Side-chain changes in an antibody Fv designed against the Obg OCT domain

The target was the OCT domain of the GTPase Obg from Pediococcus pentosaceus.

Target sequence: YEFSSEKDFTIENIDDVWVIEGEKIEKLFKMTDTTHDESLLRFARQMRGMGIDDELRRLGARNGDSVQILDFVFEFVE

Starting Fv, with heavy (H:) and light (L:) chains each numbered sequentially: VH: EVKLVESGGGLVQPGGSLTLSCATSGFTYRALIDYWVRQTPEKRLEWVAYILRPGSYKYYSDAVKGRFTISRDNAKNTLFLQMSRLKSEDTAVYYCARVDSKLMIYWGQGTSVTVSS VL: DVVMTQTPLSLPVSLGDQASISCRSSQSVELLFGRSRLHWYLQKPGQSPKLLIYKVDQRASGVPDRFSGSGSGTDFTLKISRVEAEDLGVYFCSQTLVANRATFGGGTKLEIK

A model of the two together, with the target as the first chain:
């Protein structure tokens, strides 16, 4: 039996904000230096590789929607 | 009509305490980030503290860390800044500001704090 | 923190002139997941700062089209095509790139020469 570990994250819309949670993505974010473009680019590739962009799109996220992970808030871009 | 109204400013001696309030109303979308930002007598704008939804993430600038506390009472739609051990360097006009869940930014009118003997 | 540097500090103009204000950030403010979080504010005497331009080039509601913003990376510009008396005051740029920590430029005073 495969457990929910196939997806290392969950996404919920809470009060018009897409909130992302998960041990793996949160750990990756905590290691990300948000003051440097290369670090943010690397994090963005990791999120995409985990299927977060695809899941957001599947759940109905549209261009300009607010997305939050831990204390980081950003804008979803289709 | 969106409004943010600061109150609680005044004249206080060095070492004193003061609590600022920011009453919010008219928002269609929920608060994502609430800030306290101050403008010094030299007209420089500096962030002081911020609090994220749902209120569990609070951050302070180095200049105020350990002396100021930001909080929010969602039932009263009020943001607070508790200031202690005030210094002359804390003299400023204090603004509250809000970023809502659609990433629109709103400012209050400001309340003046003067720390002087 | 990201340092925002504005030039000039003072910009004397005649009414009807074109004005141009520069803002430079110490780090890039572009993000993969959104447009650069570079904003412009106008503060008139005795008033709070009011949003003019957000995300580099988007005019806030009620802002005349004589205001335009541009730029990318670390270099950003606010232009006013024909200055009117109501445009006088202090202009600030700001950014919210780093973990929601807003930093602000030092301001540019637009004034009658």

All structures and effects described here came from prediction rather than measurement, and real binding may differ.

Step 1 combined H:L32D in CDR-H1 with H:Y57R in CDR-H2. Neither old residue had assignable contacts, because the starting design could not be placed reliably on the target. Engagement was predicted to be impaired. The placement remained uncertain, so no contact explained the loss.

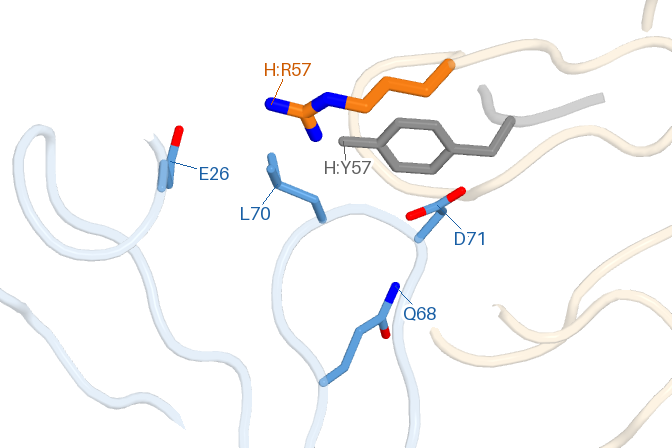
H:Y57R near target Glu26, Gln68, Leu70 and Asp71, with the old side chain gray, the new one orange and target residues blue. Dashes in these pictures mark polar contacts in a single prediction; only those that persist from model to model count as bonds in the text.

Step 2 made L:F33K in CDR-L1, where the phenylalanine likewise had no known partners. The modelled interface became weaker. Exchanging a ring for a charge left the binding mode unresolved and the cause unclear.

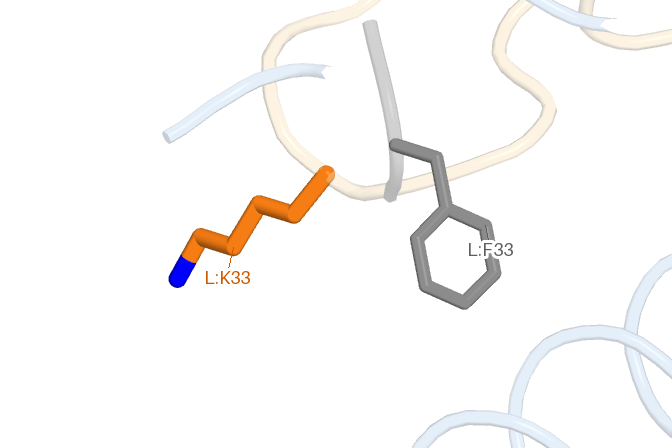
L:F33K with the old binder laid onto the new pose and no target residue close enough to draw.

Step 3 made H:L52R in CDR-H2, at a leucine whose contacts were also undefined. The complex showed impaired predicted binding. The arginine could not be located reliably against the target, and the starting design remained the running best.

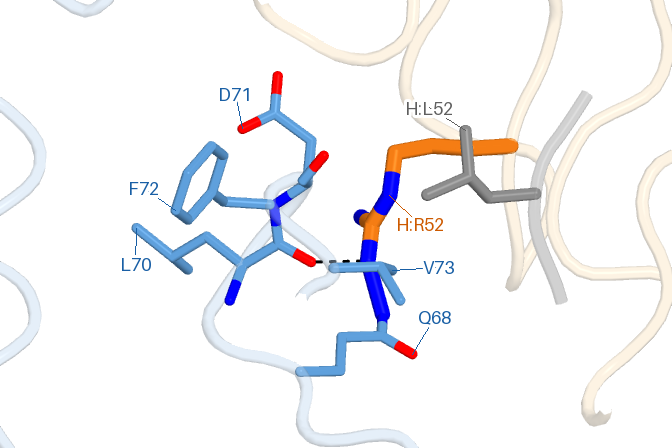
H:L52R near target Gln68, Leu70, Asp71, Phe72 and Val73.

Step 4 paired H:P54I with H:Y57F, both in CDR-H2 and both without established contacts. Predicted binding moved sharply upward, and this variant became the running best. A well-defined complex emerged. H:Ile54 nestled against target Ile14, Val17, Val19 and Gln68, with a backbone hydrogen bond to Gln68, while H:Phe57 lay against target Leu70 and Asp71. Replacing proline freed a backbone NH and added a branched side chain suited to this nonpolar patch, and removing the tyrosine hydroxyl may have eased packing near Leu70. Either or both could have driven the gain.

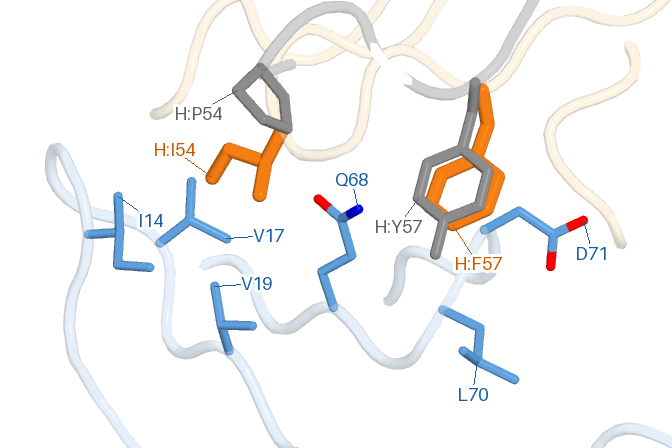
H:P54I and H:Y57F with target Ile14, Val17, Val19, Gln68, Leu70 and Asp71.

Step 5 made L:A99N in CDR-L3, where the alanine only grazed target Thr34. The variant probably bound better than the running best, according to the model, and replaced it. The asparagine was equally peripheral, but neighboring L:Val98 now rested on Thr34. The benefit may therefore have been indirect, through a small adjustment of the loop.

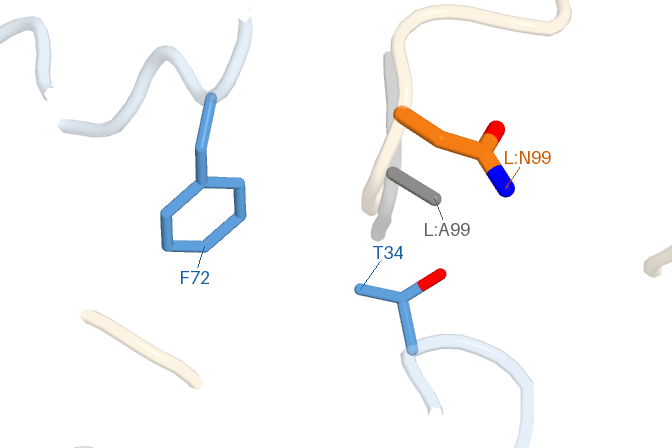
L:A99N with target Thr34 and Phe72.

Step 6 combined H:L52Y with L:F33L. H:Leu52 had leaned on target Asp71, and L:Phe33 had occupied a hydrophobic site formed by target Leu40, Phe43, Ala44, Met47, Phe72 and Phe74. The pair produced a large predicted loss in binding. The complex was no longer well defined. Crowding by tyrosine and underfilling by leucine were both plausible, but could not be separated.

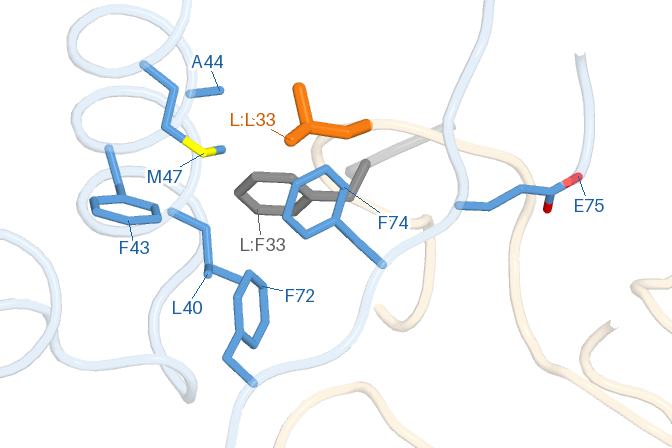
L:F33L with target Leu40, Phe43, Ala44, Met47, Phe72, Phe74 and Glu75.

Step 7 made H:L52K alone, again replacing the leucine beside target Asp71. Engagement was expected to be severely impaired. No dependable placement was found, although lysine might in principle have paired with the aspartate. Together with the arginine result, this suggested that compact nonpolar packing mattered more here than complementary charge.

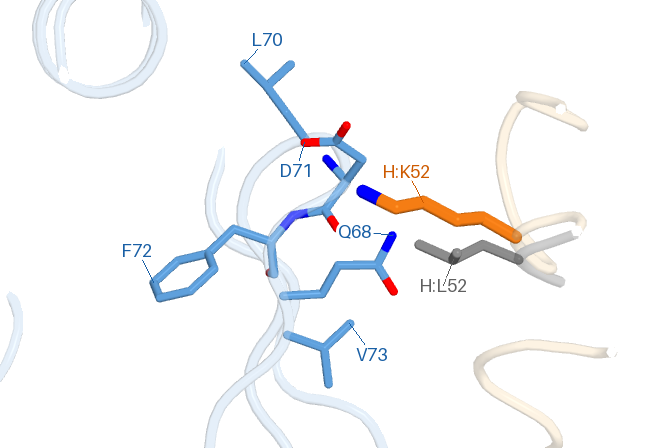
H:L52K laid onto the earlier design's pose, near target Gln68, Leu70, Asp71, Phe72 and Val73.

Step 8 joined H:I54V to L:G34Y in CDR-L1. H:Ile54 had covered target Ile14, Val17, Val19 and Gln68, whereas L:Gly34 had only brushed target Glu75 and Val77. The predicted interface became weaker. Valine kept Val17, Gln68 and the backbone hydrogen bond but no longer reached Ile14 or Val19, and tyrosine merely skimmed Glu75. L:Leu32 lost target Leu40, L:Phe33 lost Phe72, and L:Arg37 lost a hydrogen bond to the Val73 backbone. These losses apparently outweighed new packing of H:Leu32 on target Ser66 and a salt bridge from H:Lys102 to target Asp65.

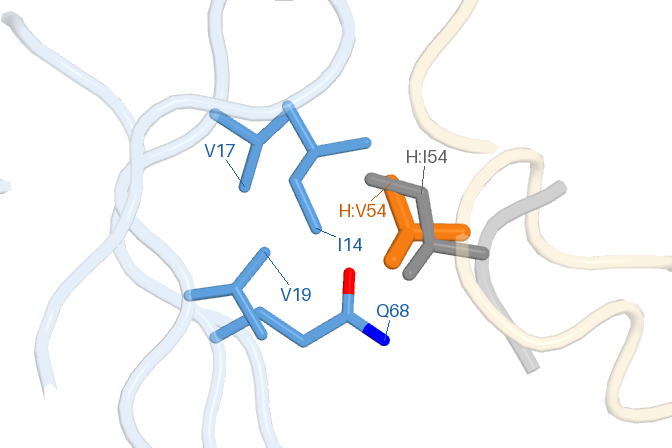
H:I54V with target Ile14, Val17, Val19 and Gln68.

Step 9 combined H:I54L, on the same nonpolar patch, with L:L32P in CDR-L1, where leucine had contacted target helix residues Leu40 and Leu41. The complex showed greatly impaired predicted binding. H:Leu54 retained Ile14, Val17 and the backbone hydrogen bond but stopped packing against Val19 and Gln68. L:Pro32 met Leu41 and Ala44, leaving Leu40 to L:Leu31, and the Asp65 salt bridge appeared again. Altered branching at H:54, a constrained CDR-L1 backbone or both may have spoiled the fit.

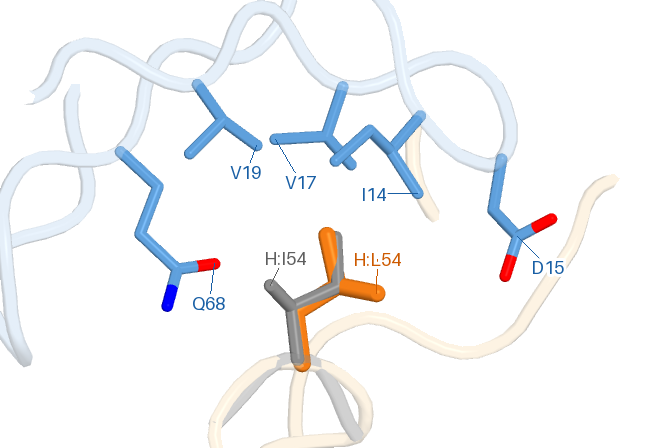
H:I54L with target Ile14, Asp15, Val17, Val19 and Gln68.

Step 10 paired H:L32M with L:F33L. H:Leu32 had sat against target Val17 and Val73, and L:Phe33 in its hydrophobic site. Modelled binding moved far downward. Methionine preserved both valine contacts and added Ser66, but L:Leu33 held only Phe74, and L:Val98 left target Thr34. The pattern suggested that leucine could not span the site as the ring had, though a cost from methionine was not excluded.

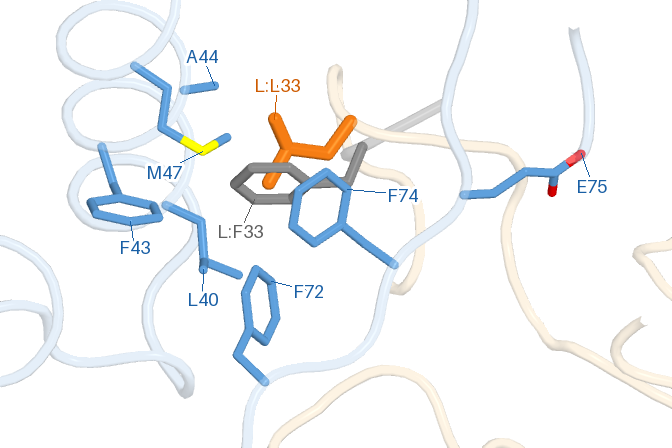
L:F33L beside target Leu40, Phe43, Ala44, Met47, Phe72, Phe74 and Glu75.

Step 11 combined H:L103F in CDR-H3 with L:N100Q in CDR-L3. H:Leu103 had rested on target Glu75, and L:Asn100 had hydrogen-bonded to the backbone of target Asp71. The variant was predicted to bind about the same, and the running best was kept. H:Phe103 spread across Ser66, Val73, Phe74 and Glu75, while the longer glutamine gave up the hydrogen bond. H:Leu32 also gained Ser66, H:Arg53 gained target Asp15, and H:Lys102 paired with Asp65. The added contacts and the lost bond may have cancelled.

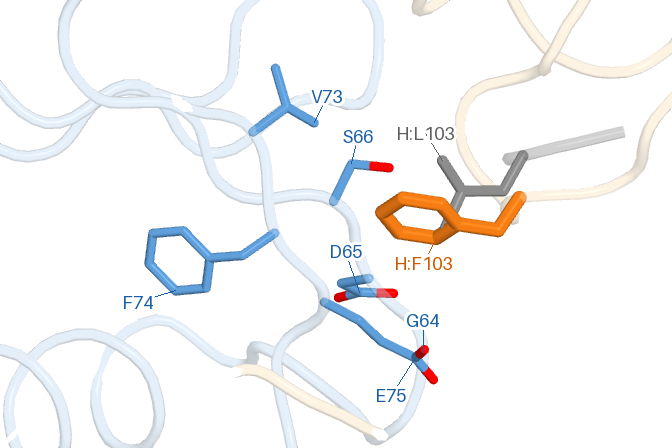
H:L103F with target Gly64, Asp65, Ser66, Val73, Phe74 and Glu75.

Step 12 paired H:R30S in CDR-H1 with H:L103F. H:Arg30 had packed against target Asp15 and formed a salt bridge with it, and H:Leu103 had contacted Glu75. The changes produced a predicted gain in binding and were carried forward together. Serine stayed against Asp15, exchanging the salt bridge for a hydrogen bond to its backbone. H:Phe103 covered Ser66, Phe74 and Glu75, and the H:Leu32–Ser66 and H:Lys102–Asp65 contacts recurred. Broader coverage of the target strands with L:Asn100 retained could explain the gain, but so could the serine's shorter, less flexible link.

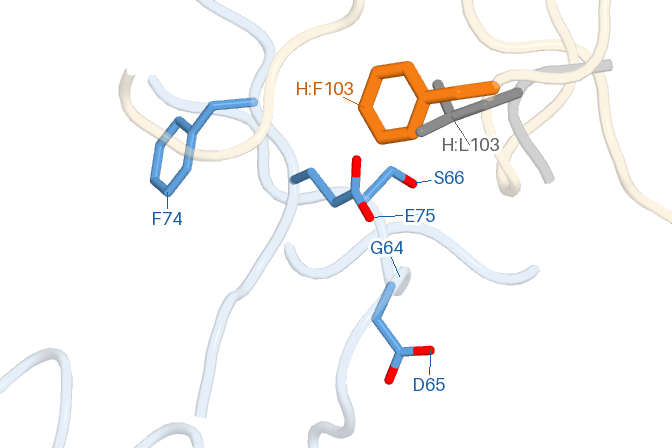
H:L103F with target Gly64, Asp65, Ser66, Phe74 and Glu75.

Step 13 combined H:L52N with L:G34N, replacing the leucine on target Asp71 and the glycine at the margin near Glu75 and Val77. Engagement was predicted to be strongly impaired. L:Asn34 gained packing on target Phe74 and a hydrogen bond to the Glu75 backbone, and L:Leu31 reached Leu40. However, H:Asn52 made no persistent contact, and H:Ile54 lost Ile14, Val17 and Val19. H:Leu52 may thus have helped hold CDR-H2 against the target, although the glycine replacement could also have shifted the binder.

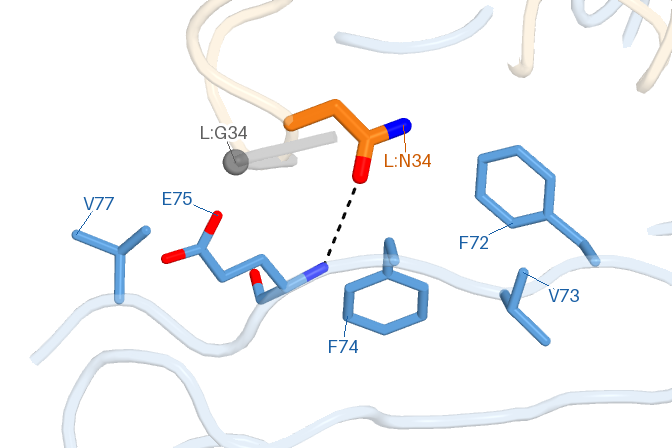
L:G34N with target Phe72, Val73, Phe74, Glu75 and Val77.

Step 14 made H:L32F and the reversion H:F103L. H:Leu32 had contacted target Val17, Ser66 and Val73, and H:Phe103 had contacted Ser66, Phe74 and Glu75. The modelled interface became much weaker. The binder could no longer be placed with confidence. Because earlier well-defined complexes had tolerated H:Leu103, crowding at H:32 was a plausible cause, but it was not tested alone.

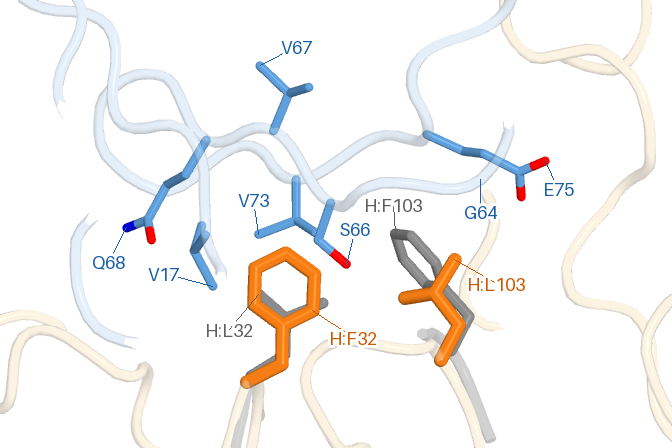
H:L32F and H:F103L with target Val17, Gly64, Ser66, Val67, Gln68, Val73 and Glu75.

Step 15 joined H:I54W to H:K102H in CDR-H3. The isoleucine had covered target Ile14, Val17, Val19 and Gln68, and the lysine had paired with target Asp65. The complex showed far poorer predicted binding. Tryptophan touched only Ile14, without the backbone hydrogen bond, and histidine merely grazed Ser66. H:Ser30, H:Leu32 and H:Ser101 lost packing on target Asp15, Val17 and Asp16, respectively, although H:Arg53 gained Val17 and L:Leu32 gained Ala44. The bulky indole may have displaced the heavy-chain loops, while the shorter, mostly neutral histidine was a poor partner for Asp65.

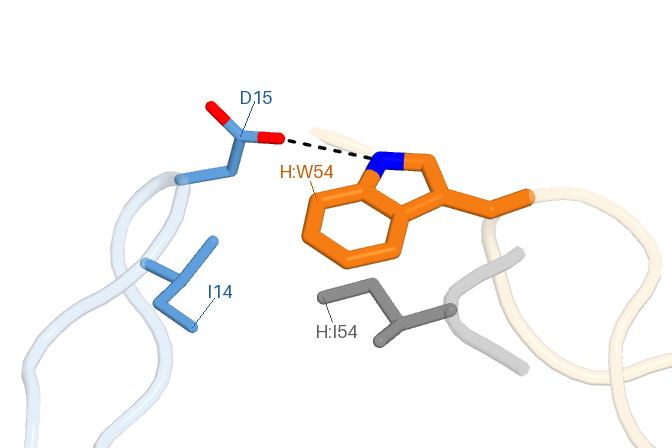
H:I54W near target Ile14 and Asp15, with the old binder laid onto the new pose.

The best design overall was that of step 12, carrying H:R30S, H:P54I, H:Y57F, H:L103F and L:A99N. It had a confidently modelled interface and was predicted to bind far better than the start.

Final Fv: VH: EVKLVESGGGLVQPGGSLTLSCATSGFTYSALIDYWVRQTPEKRLEWVAYILRIGSFKYYSDAVKGRFTISRDNAKNTLFLQMSRLKSEDTAVYYCARVDSKFMIYWGQGTSVTVSS VL: DVVMTQTPLSLPVSLGDQASISCRSSQSVELLFGRSRLHWYLQKPGQSPKLLIYKVDQRASGVPDRFSGSGSGTDFTLKISRVEAEDLGVYFCSQTLVNNRATFGGGTKLEIK

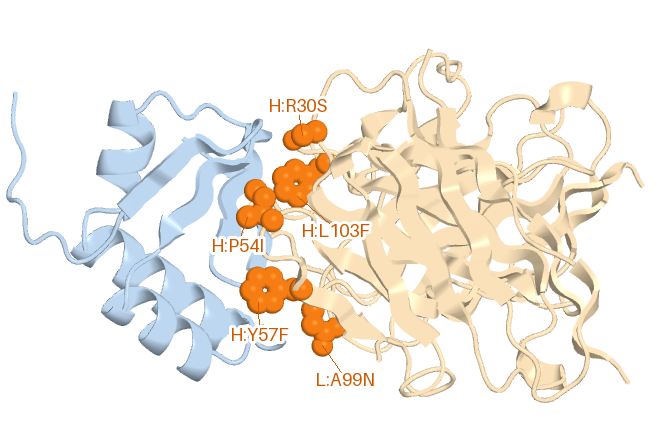
The final complex, with the target pale blue, the binder pale orange and side chains that differ from the start as orange spheres.

The predictions favored closely fitted hydrophobic side chains at two sites: isoleucine at H:54 on target Ile14, Val17 and Val19, and phenylalanine at L:33 between the target helix and Phe72 and Phe74. Supporting packing came from leucines at H:32, H:52 and L:32 and phenylalanines at H:57 and H:103. Polar contacts surrounded these sites, with H:Ser30 and H:Arg53 at target Asp15, H:Tyr59 at Asp71, H:Lys102 at Asp65 and L:Lys55 at Glu75. Asparagine was preferred to alanine at L:99, apparently for an indirect effect.

The predictions argued against positive charge at H:52 or L:33, even with an acidic target residue beside the former. They also disfavored variants that resized or rebranched H:Ile54, shrank L:Phe33, put a polar residue at H:52, or replaced H:Leu32, L:Leu32, L:Gly34 or H:Lys102, although these changes were only tested in pairs.